Biochemist: The target is a DUF3299 domain-containing protein from a Bacteroidota bacterium, with this sequence: MKKILWTVIFLSFFSLVQAQEHEIIHNRITSEVWDKIAGIKHRVVDDYEYYPIFEEKLKALDGKVVTLKGYIVPIKEGVEHSSFLLSVLPINQCFYCGKNGIPMMVEVNTKKPVRYTENIVNVKGTLKLYNVNAAFACPVVLQQALVSE

The starting minibinder is: QEPSAEDREVALFALRLNAARQALAASSEPTISVKLALPPVDEFRLAGQTLRRAAERSSFEIEVEGQRYRIDLYSGGVRTPSGREIVRVRISRQ

In silico complex, binder last:
């Protein structure tokens, strides 16, 4: 009996469906601080190593108190969070949809736990820039942050 | 209403993918290749597409600030200790 184990069928139909081309539910949040964060580039050193390149106008904010508007993106389970991501688009929207591209995100570490909300929040904290491997850590962090609606 | 575990994992994947795209944006090369761990689910939505973890290859396009990128994900058959599939990601300018 011949073995058919060598016959591998790779039939996968991947349809590129632009189902949300004209369904822009939320506009990307913008601000001067977000624009500076959007200018971050990275230098690839290896498959799992790429480090941020910060422009001077962003470096001028390092250590300064800023306020960013955005949507909470939890990174752990639970109803209260002391560490989370802040995004220019909601977590439950299609990332990379349409012309809005990849949502910019920063890490937030709060002074006290914050209850999750789908609403836009204002996050006031000390902006810190870290020369870290972006494959595993976020290079932009709001430290000692306070969150308000 | 709180996000699902799947939503959080997809958001983390998107964060890592964006950092890789930003590395290409800073380069003069037309493409870049990196390795990323997939969300630990059989399928998930990203860029208006449904992507399947077990697929040998997946492709989609995104647009950021007027620049289009093609994203190709190639299964490498390698997993993290937590069981997440490692894929090679090729990002190309269009």
């Amino acid at each position: 009996m011949k073995k058919i184990l060598w016959t591998v069928i790779f039939l996968s139909f991947f349809s590129l469906v632009q189902a949300q081309e004209h369904e822009i539910i939320h506009n990307r949040i913008t601000s001067e601080v977000w624009d500076k964060i959007a200018g971050i580039k990275h230098r690839v050193v290896d498959d799992y190593e790429y480090y941020p390149i910060f422009e001077e106008k962003l470096k001028a904010l390092d250590g300064k108190v800023v306020t960013l508007k955005g949507y909470i993106v939890p990174i752990k389970e639970g109803v209260e969070h002391s560490s989370f991501l802040l995004s220019v688009l909601p977590i439950n929207q299609c990332f990379y949809c349409g012309k809005n591209g990849i949502p910019m995100m920063v890490e937030v570490n709060t002074k006290k736990p914050v209850r999750y909300t789908e609403n836009i929040v204002n996050v006031k904290g000390t902006l810190k820039l870290y020369n870290v491997n972006a494959a595993f850590a976020c290079p932009v962090v709001l430290q000692q942050a306070l969150v308000s609606e | 209403q709180e996000p699902s575990a799947e939503d959080r994992e997809v958001a983390l994947f998107a964060l890592r993918l964006n950092a890789a795209r930003q590395a290409l944006a800073a380069s003069s090369e037309p493409t870049i290749s990196v390795k990323l761990a997939l969300p630990p689910v059989d399928e998930f939505r990203l860029a208006g597409q449904t992507l399947r973890r077990a697929a040998e290859r997946s492709s989609f396009e995104i647009e950021v600030e007027g620049q289009r990128y093609r994203i190709d994900l190639y299964s490498g058959g390698v997993r993290t200790p937590s069981g997440r599939e490692i894929v090679r990601v090729r990002i190309s300018r269009q």

Structural biologist: Every structure and outcome here reflects a computed prediction of the interface, not an experimental measurement.

Biochemist: The first round puts glycine in place of the binder's Ala20. How does it fare?

Structural biologist: It ranks higher and becomes the reference, the design that further substitutions build on and are compared with. Either residue, in the binder's first helix, only grazes target Tyr50. Nearby, binder Ala14 and Asn18 gain contact with target Pro103, while Asn18 and binder Ile62 leave target Ile102. Removing the methyl group may let the helix settle differently.

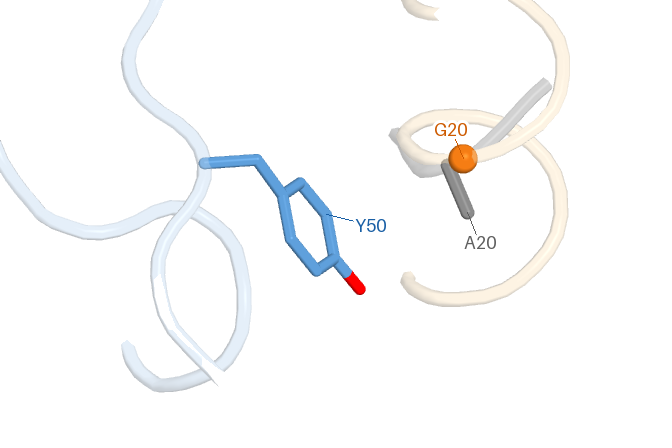
Glycine in place of Ala20 beside target Tyr50, with the old side chain gray, the new residue orange and the target blue. Each close-up shows one of several predicted models, with close polar atoms joined by dashes; the description keeps to bonds found in a majority of the models.

Biochemist: What about glycine in place of Val64?

Structural biologist: That ranks lower, so valine stays. From the binder's fourth strand it rests against target Tyr96 and Ile102, whereas glycine makes no lasting contact. Other binder residues pick up Ile102, but apparently do not make up for the lost hydrophobic side chain.

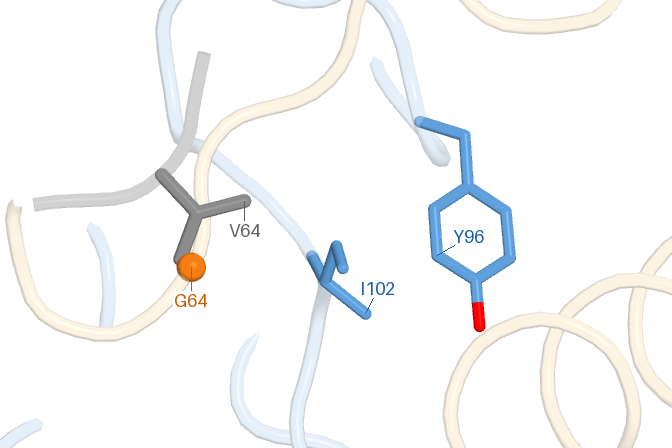
Glycine in place of Val64, with target Tyr96 and Ile102.

Biochemist: And arginine in place of Gln22?

Structural biologist: It is predicted to improve binding and is carried forward. Glutamine, on the first helix, hydrogen-bonds to target His42 and the backbone of target Ile40. Arginine gives up the His42 bond and a contact with target Lys41, but still lies against His42 and bonds to the target backbone at both Ala38 and Ile40. A longer, positively charged donor plausibly suits those backbone carbonyls.

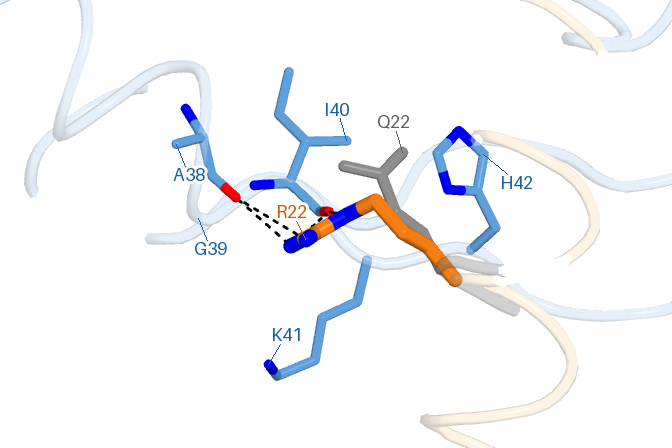
Arginine in place of Gln22, with the target stretch from Ala38 to His42.

Biochemist: What happens with phenylalanine in place of that Arg22?

Structural biologist: The design ranks far lower, and the reference keeps arginine. The binder can no longer be placed reliably on the target. Phenylalanine's ring cannot donate hydrogen bonds to the backbone of target Ala38 and Ile40, which may be the reason.

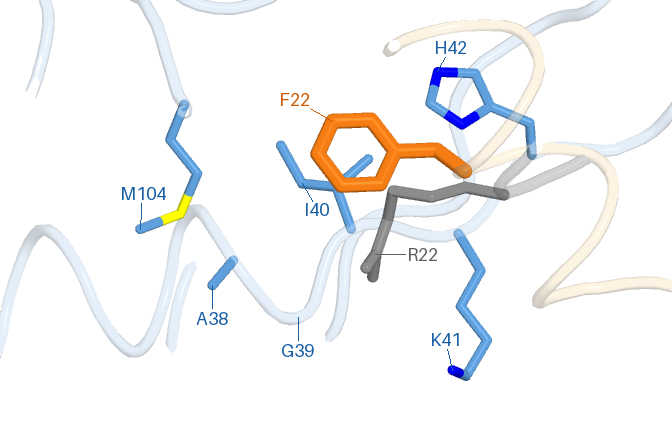
Phenylalanine in place of Arg22, with target Ala38 to His42 and Met104.

Biochemist: The next round combines tyrosine in place of Gln1 with glutamate in place of Ala19. What is the result?

Structural biologist: The pair is predicted to be severely damaging and is dropped. In the reference, binder Gln1 just brushes target Tyr116 and Glu118, while Ala19, in the helix, nestles against target His42 and Tyr50. The variant has no dependable bound arrangement. A larger, charged group may fit poorly against those rings, but neither substitution is tested alone.

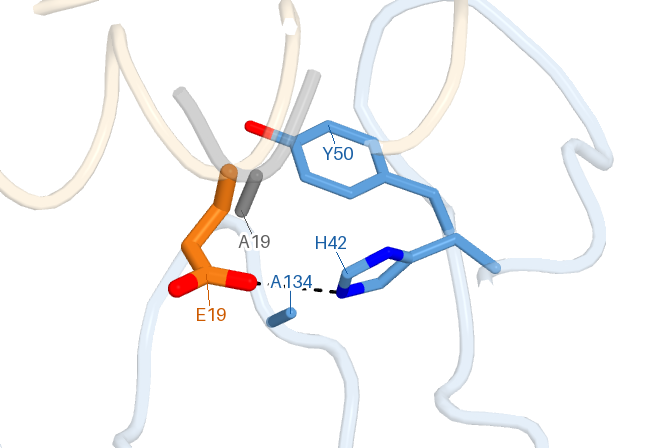
Glutamate in place of Ala19, with target His42, Tyr50 and Ala134.

Biochemist: How about proline in place of Glu2?

Structural biologist: It ranks far lower and is not kept. Glutamate, in the binder's opening loop, contacts target Gly78; proline only skims target Val79 and Tyr116. Farther away, binder Ala14 and Leu17 lose interactions with target Tyr96, and binder Arg45 loses its salt bridge to target Glu23. Proline's restricted backbone might shift how the binder sits.

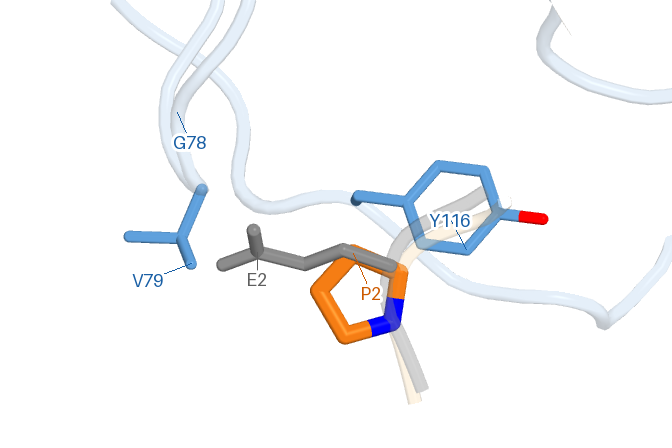
Proline in place of Glu2, with target Gly78, Val79 and Tyr116.

Biochemist: What does phenylalanine in place of Ile32 do?

Structural biologist: It is predicted to impair binding greatly, so isoleucine remains. Ile32, on the binder's first strand, lightly touches target Val44, while phenylalanine lies against target Val44, Asp47 and Tyr50. The contacts do not explain the drop, and touching more of the target is no guarantee of a better design.

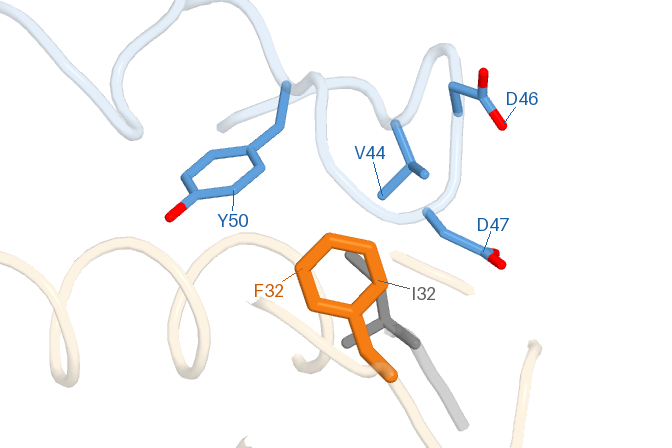
Phenylalanine in place of Ile32, with target Val44, Asp46, Asp47 and Tyr50.

Biochemist: And tyrosine in place of Arg45?

Structural biologist: That ranks far lower, leaving the reference unchanged. Arginine reaches from the binder's second strand to form a salt bridge with target Glu23. With tyrosine, the prediction finds no convincing placement for the binder. A neutral ring cannot reproduce the charge pairing, which suggests that the pairing helps position this strand.

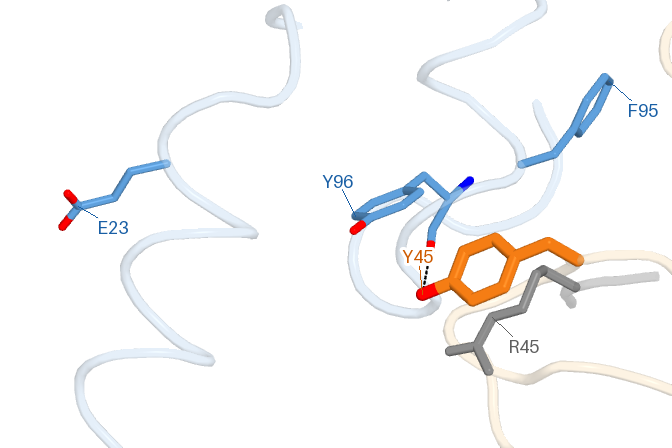
Tyrosine in place of Arg45, with target Glu23, Phe95 and Tyr96.

Biochemist: Where does glutamate in place of Lys35 rank?

Structural biologist: Far lower, so lysine is retained. On the first strand it makes glancing contact with target Tyr48, and glutamate has no steady partner. In the starting design this lysine pairs with target Asp47, so charge repulsion is conceivable, although that salt bridge is absent from the reference.

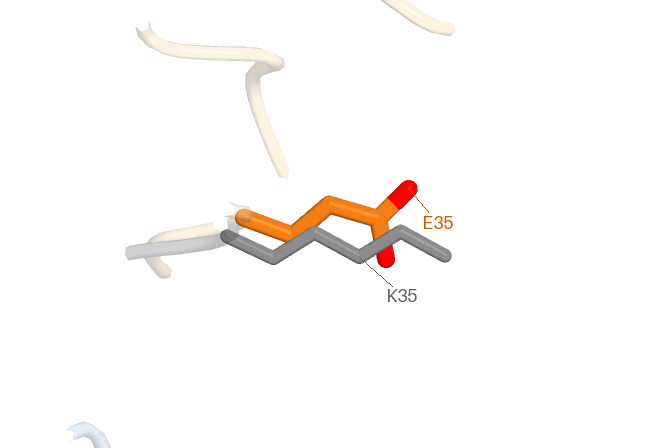
Glutamate in place of Lys35, with no target residue near enough to be drawn.

Biochemist: Next come glutamate in place of Asp7 and lysine in place of Arg22. How do they do together?

Structural biologist: They are predicted to be advantageous, and both enter the reference. Each keeps the charge and contacts of the helix residue it replaces. Binder Glu7 touches target Ile91, while Lys22 bonds to the backbone of target Ala38 and Ile40 and leans on His42. The unchanged contacts leave the gain unexplained, and neither substitution can be credited separately.

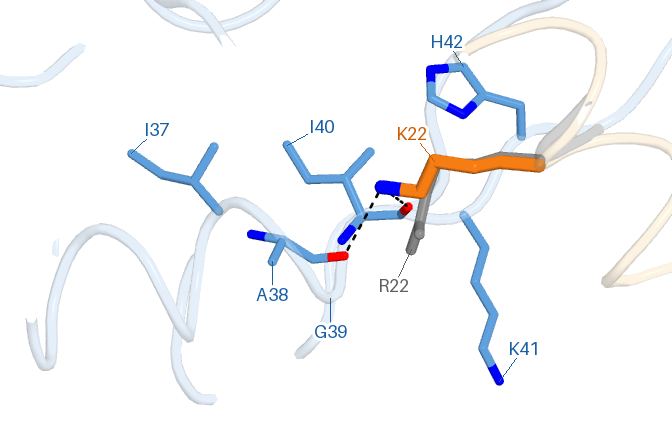
Lysine in place of Arg22, with the target stretch from Ile37 to His42.

Biochemist: What if alanine now goes back in place of Gly20?

Structural biologist: The design ranks far lower, so glycine stays. The restored methyl presses against target Tyr50, which glycine scarcely reaches. Meanwhile binder Arg8 loses contact with target Ile91, binder Asn18 stops packing against target Pro103, and the salt bridge to target Glu23 disappears. Together with the first round, this suggests that the helix sits better with no side chain here.

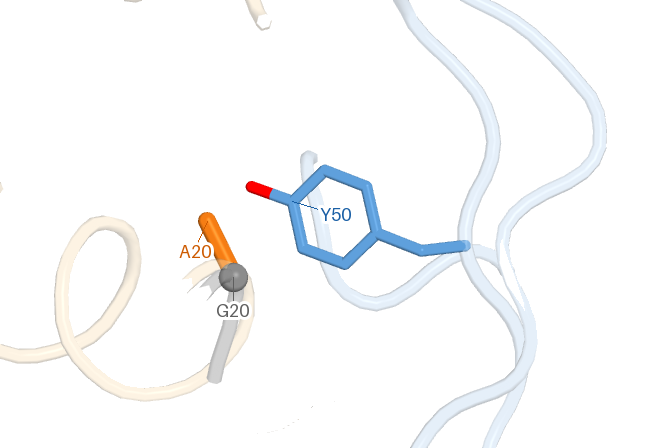
Alanine in place of Gly20, beside target Tyr50.

Biochemist: How does aspartate in place of Asn18 fare?

Structural biologist: It is predicted to be highly damaging and is set aside. Asparagine, in the helix, hydrogen-bonds through its backbone to target Tyr96 and also bonds to the backbone of target Pro103. Aspartate bonds to Tyr96 and touches target Ile102, but loses Pro103. Binder Ala14 also loses its bond to Tyr96. The likely difficulty is that an amide can donate a hydrogen bond to a backbone carbonyl, while a carboxylate cannot.

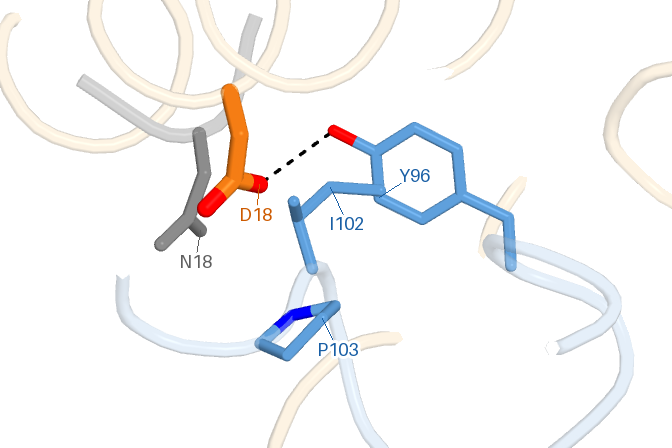
Aspartate in place of Asn18, with target Tyr96, Ile102 and Pro103.

Biochemist: And alanine in place of Leu15?

Structural biologist: This ranks far lower, and leucine is kept. It extends from the helix onto target Met104 and Met105, whereas alanine reaches only Met105. Binder Leu17 and Ala19 also lose contact with target Tyr96 and His42, respectively. The methionine patch seems to need a sizeable nonpolar partner.

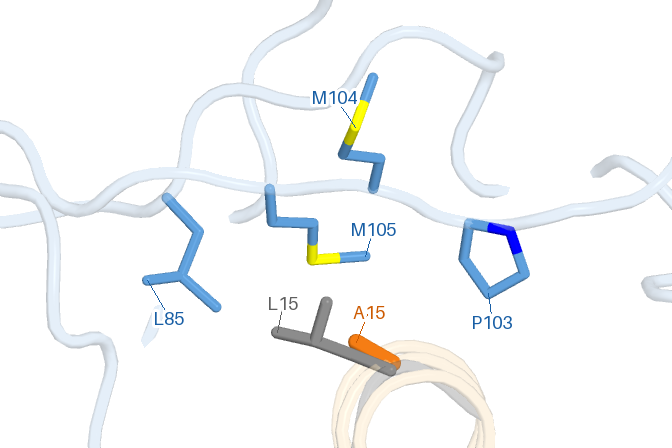
Alanine in place of Leu15, with target Leu85, Pro103, Met104 and Met105.

Biochemist: What about aspartate in place of Glu2, together with leucine in place of Ala47?

Structural biologist: That combination is predicted to impair binding sharply, and neither is adopted. In the reference, binder Glu2 has only faint target contacts, while Ala47, in a loop, forms a backbone-to-backbone hydrogen bond with target Phe95. How the variant docks is uncertain. Leucine could crowd that close approach, but the aspartate may also contribute.

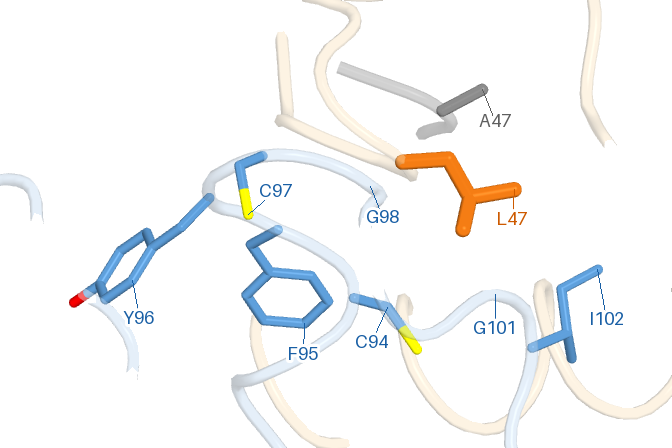
Leucine in place of Ala47, with target Cys94 to Gly98, Gly101 and Ile102.

Biochemist: Another round pairs aspartate in place of Asn18 with threonine in place of Ser33. What comes of it?

Structural biologist: It ranks far lower, so the reference stands. On the first strand, threonine contacts target Tyr48 just as serine does. Binder Asp18 bonds to target Tyr96 and touches Pro103, yet again lacks the bond to Pro103's backbone. Binder Ala14 and Lys22 lose their hydrogen bonds to the target too. Since aspartate alone is predicted to be highly damaging, it could account for this result.

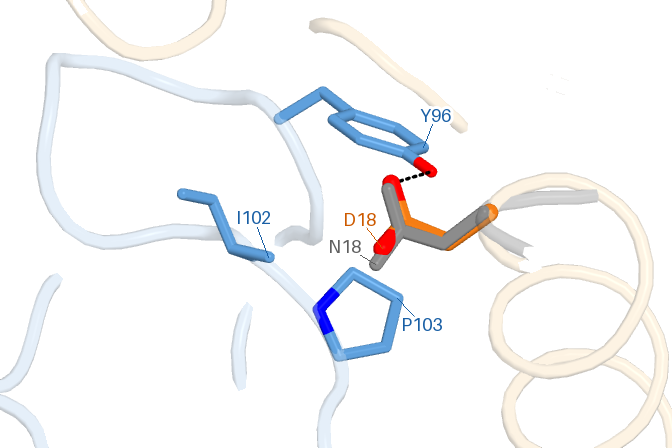
Aspartate in place of Asn18, shown among target Tyr96, Ile102 and Pro103.

Biochemist: And valine in place of Gln1?

Structural biologist: It ranks lower, and glutamine stays. At the binder's tip, glutamine grazes target Tyr116, and valine grazes both Tyr116 and Glu118. Such marginal contacts offer no clear explanation.

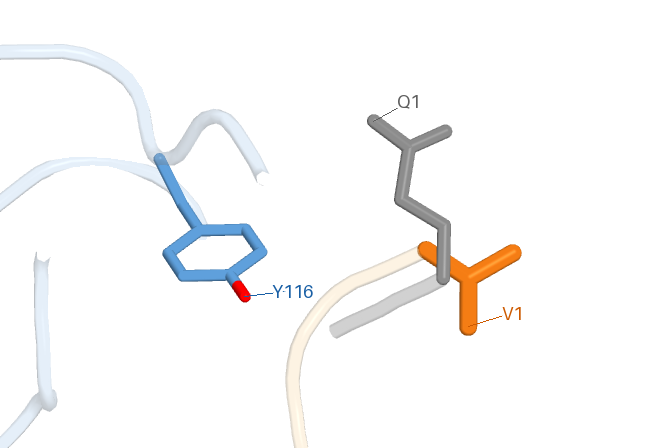
Valine in place of Gln1, beside target Tyr116.

Biochemist: Which design is best overall?

Structural biologist: The reference from round ten, which ranks far higher than the start and has a confidently predicted interface. It carries glutamate in place of Asp7, glycine in place of Ala20 and lysine in place of Gln22: QEPSAEEREVALFALRLNAGRKALAASSEPTISVKLALPPVDEFRLAGQTLRRAAERSSFEIEVEGQRYRIDLYSGGVRTPSGREIVRVRISRQ

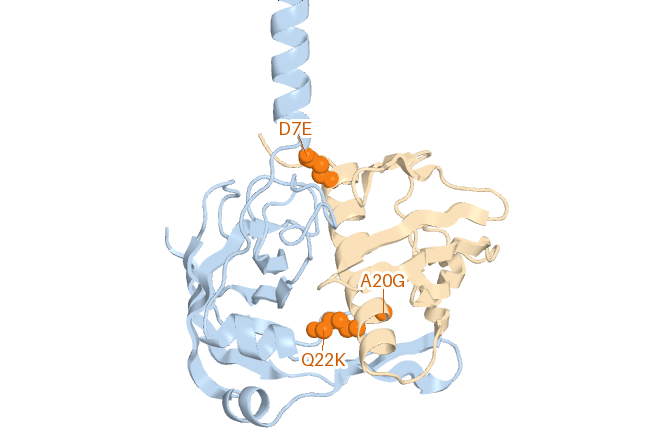
The whole final complex, with the target pale blue, the binder pale orange and the substitutions at Glu7, Gly20 and Lys22 as orange spheres.

Biochemist: So what does this target want from a binder?

Structural biologist: The predictions favor a closely fitted helix with a large nonpolar side chain at position 15 for target Met104 and Met105, and asparagine at 18 for the backbone of target Pro103. They prefer glycine at 20, beside target Tyr50, and a long, positive hydrogen-bond donor at 22 for the backbone of target Ala38 and Ile40. Outside the helix, they favor keeping binder Arg45 opposite target Glu23 and binder Val64 against target Ile102. Small residues at binder positions 19 and 47 look prudent, though that evidence comes only from paired substitutions.

They disfavor aromatic rings at binder positions 22, 32 and 45, negative charge at 18 or 35, proline at 2, valine at 1, and trimming Leu15 or Val64. Added contact appears to matter less than preserving the helix's fit and its hydrogen bonds to the target backbone.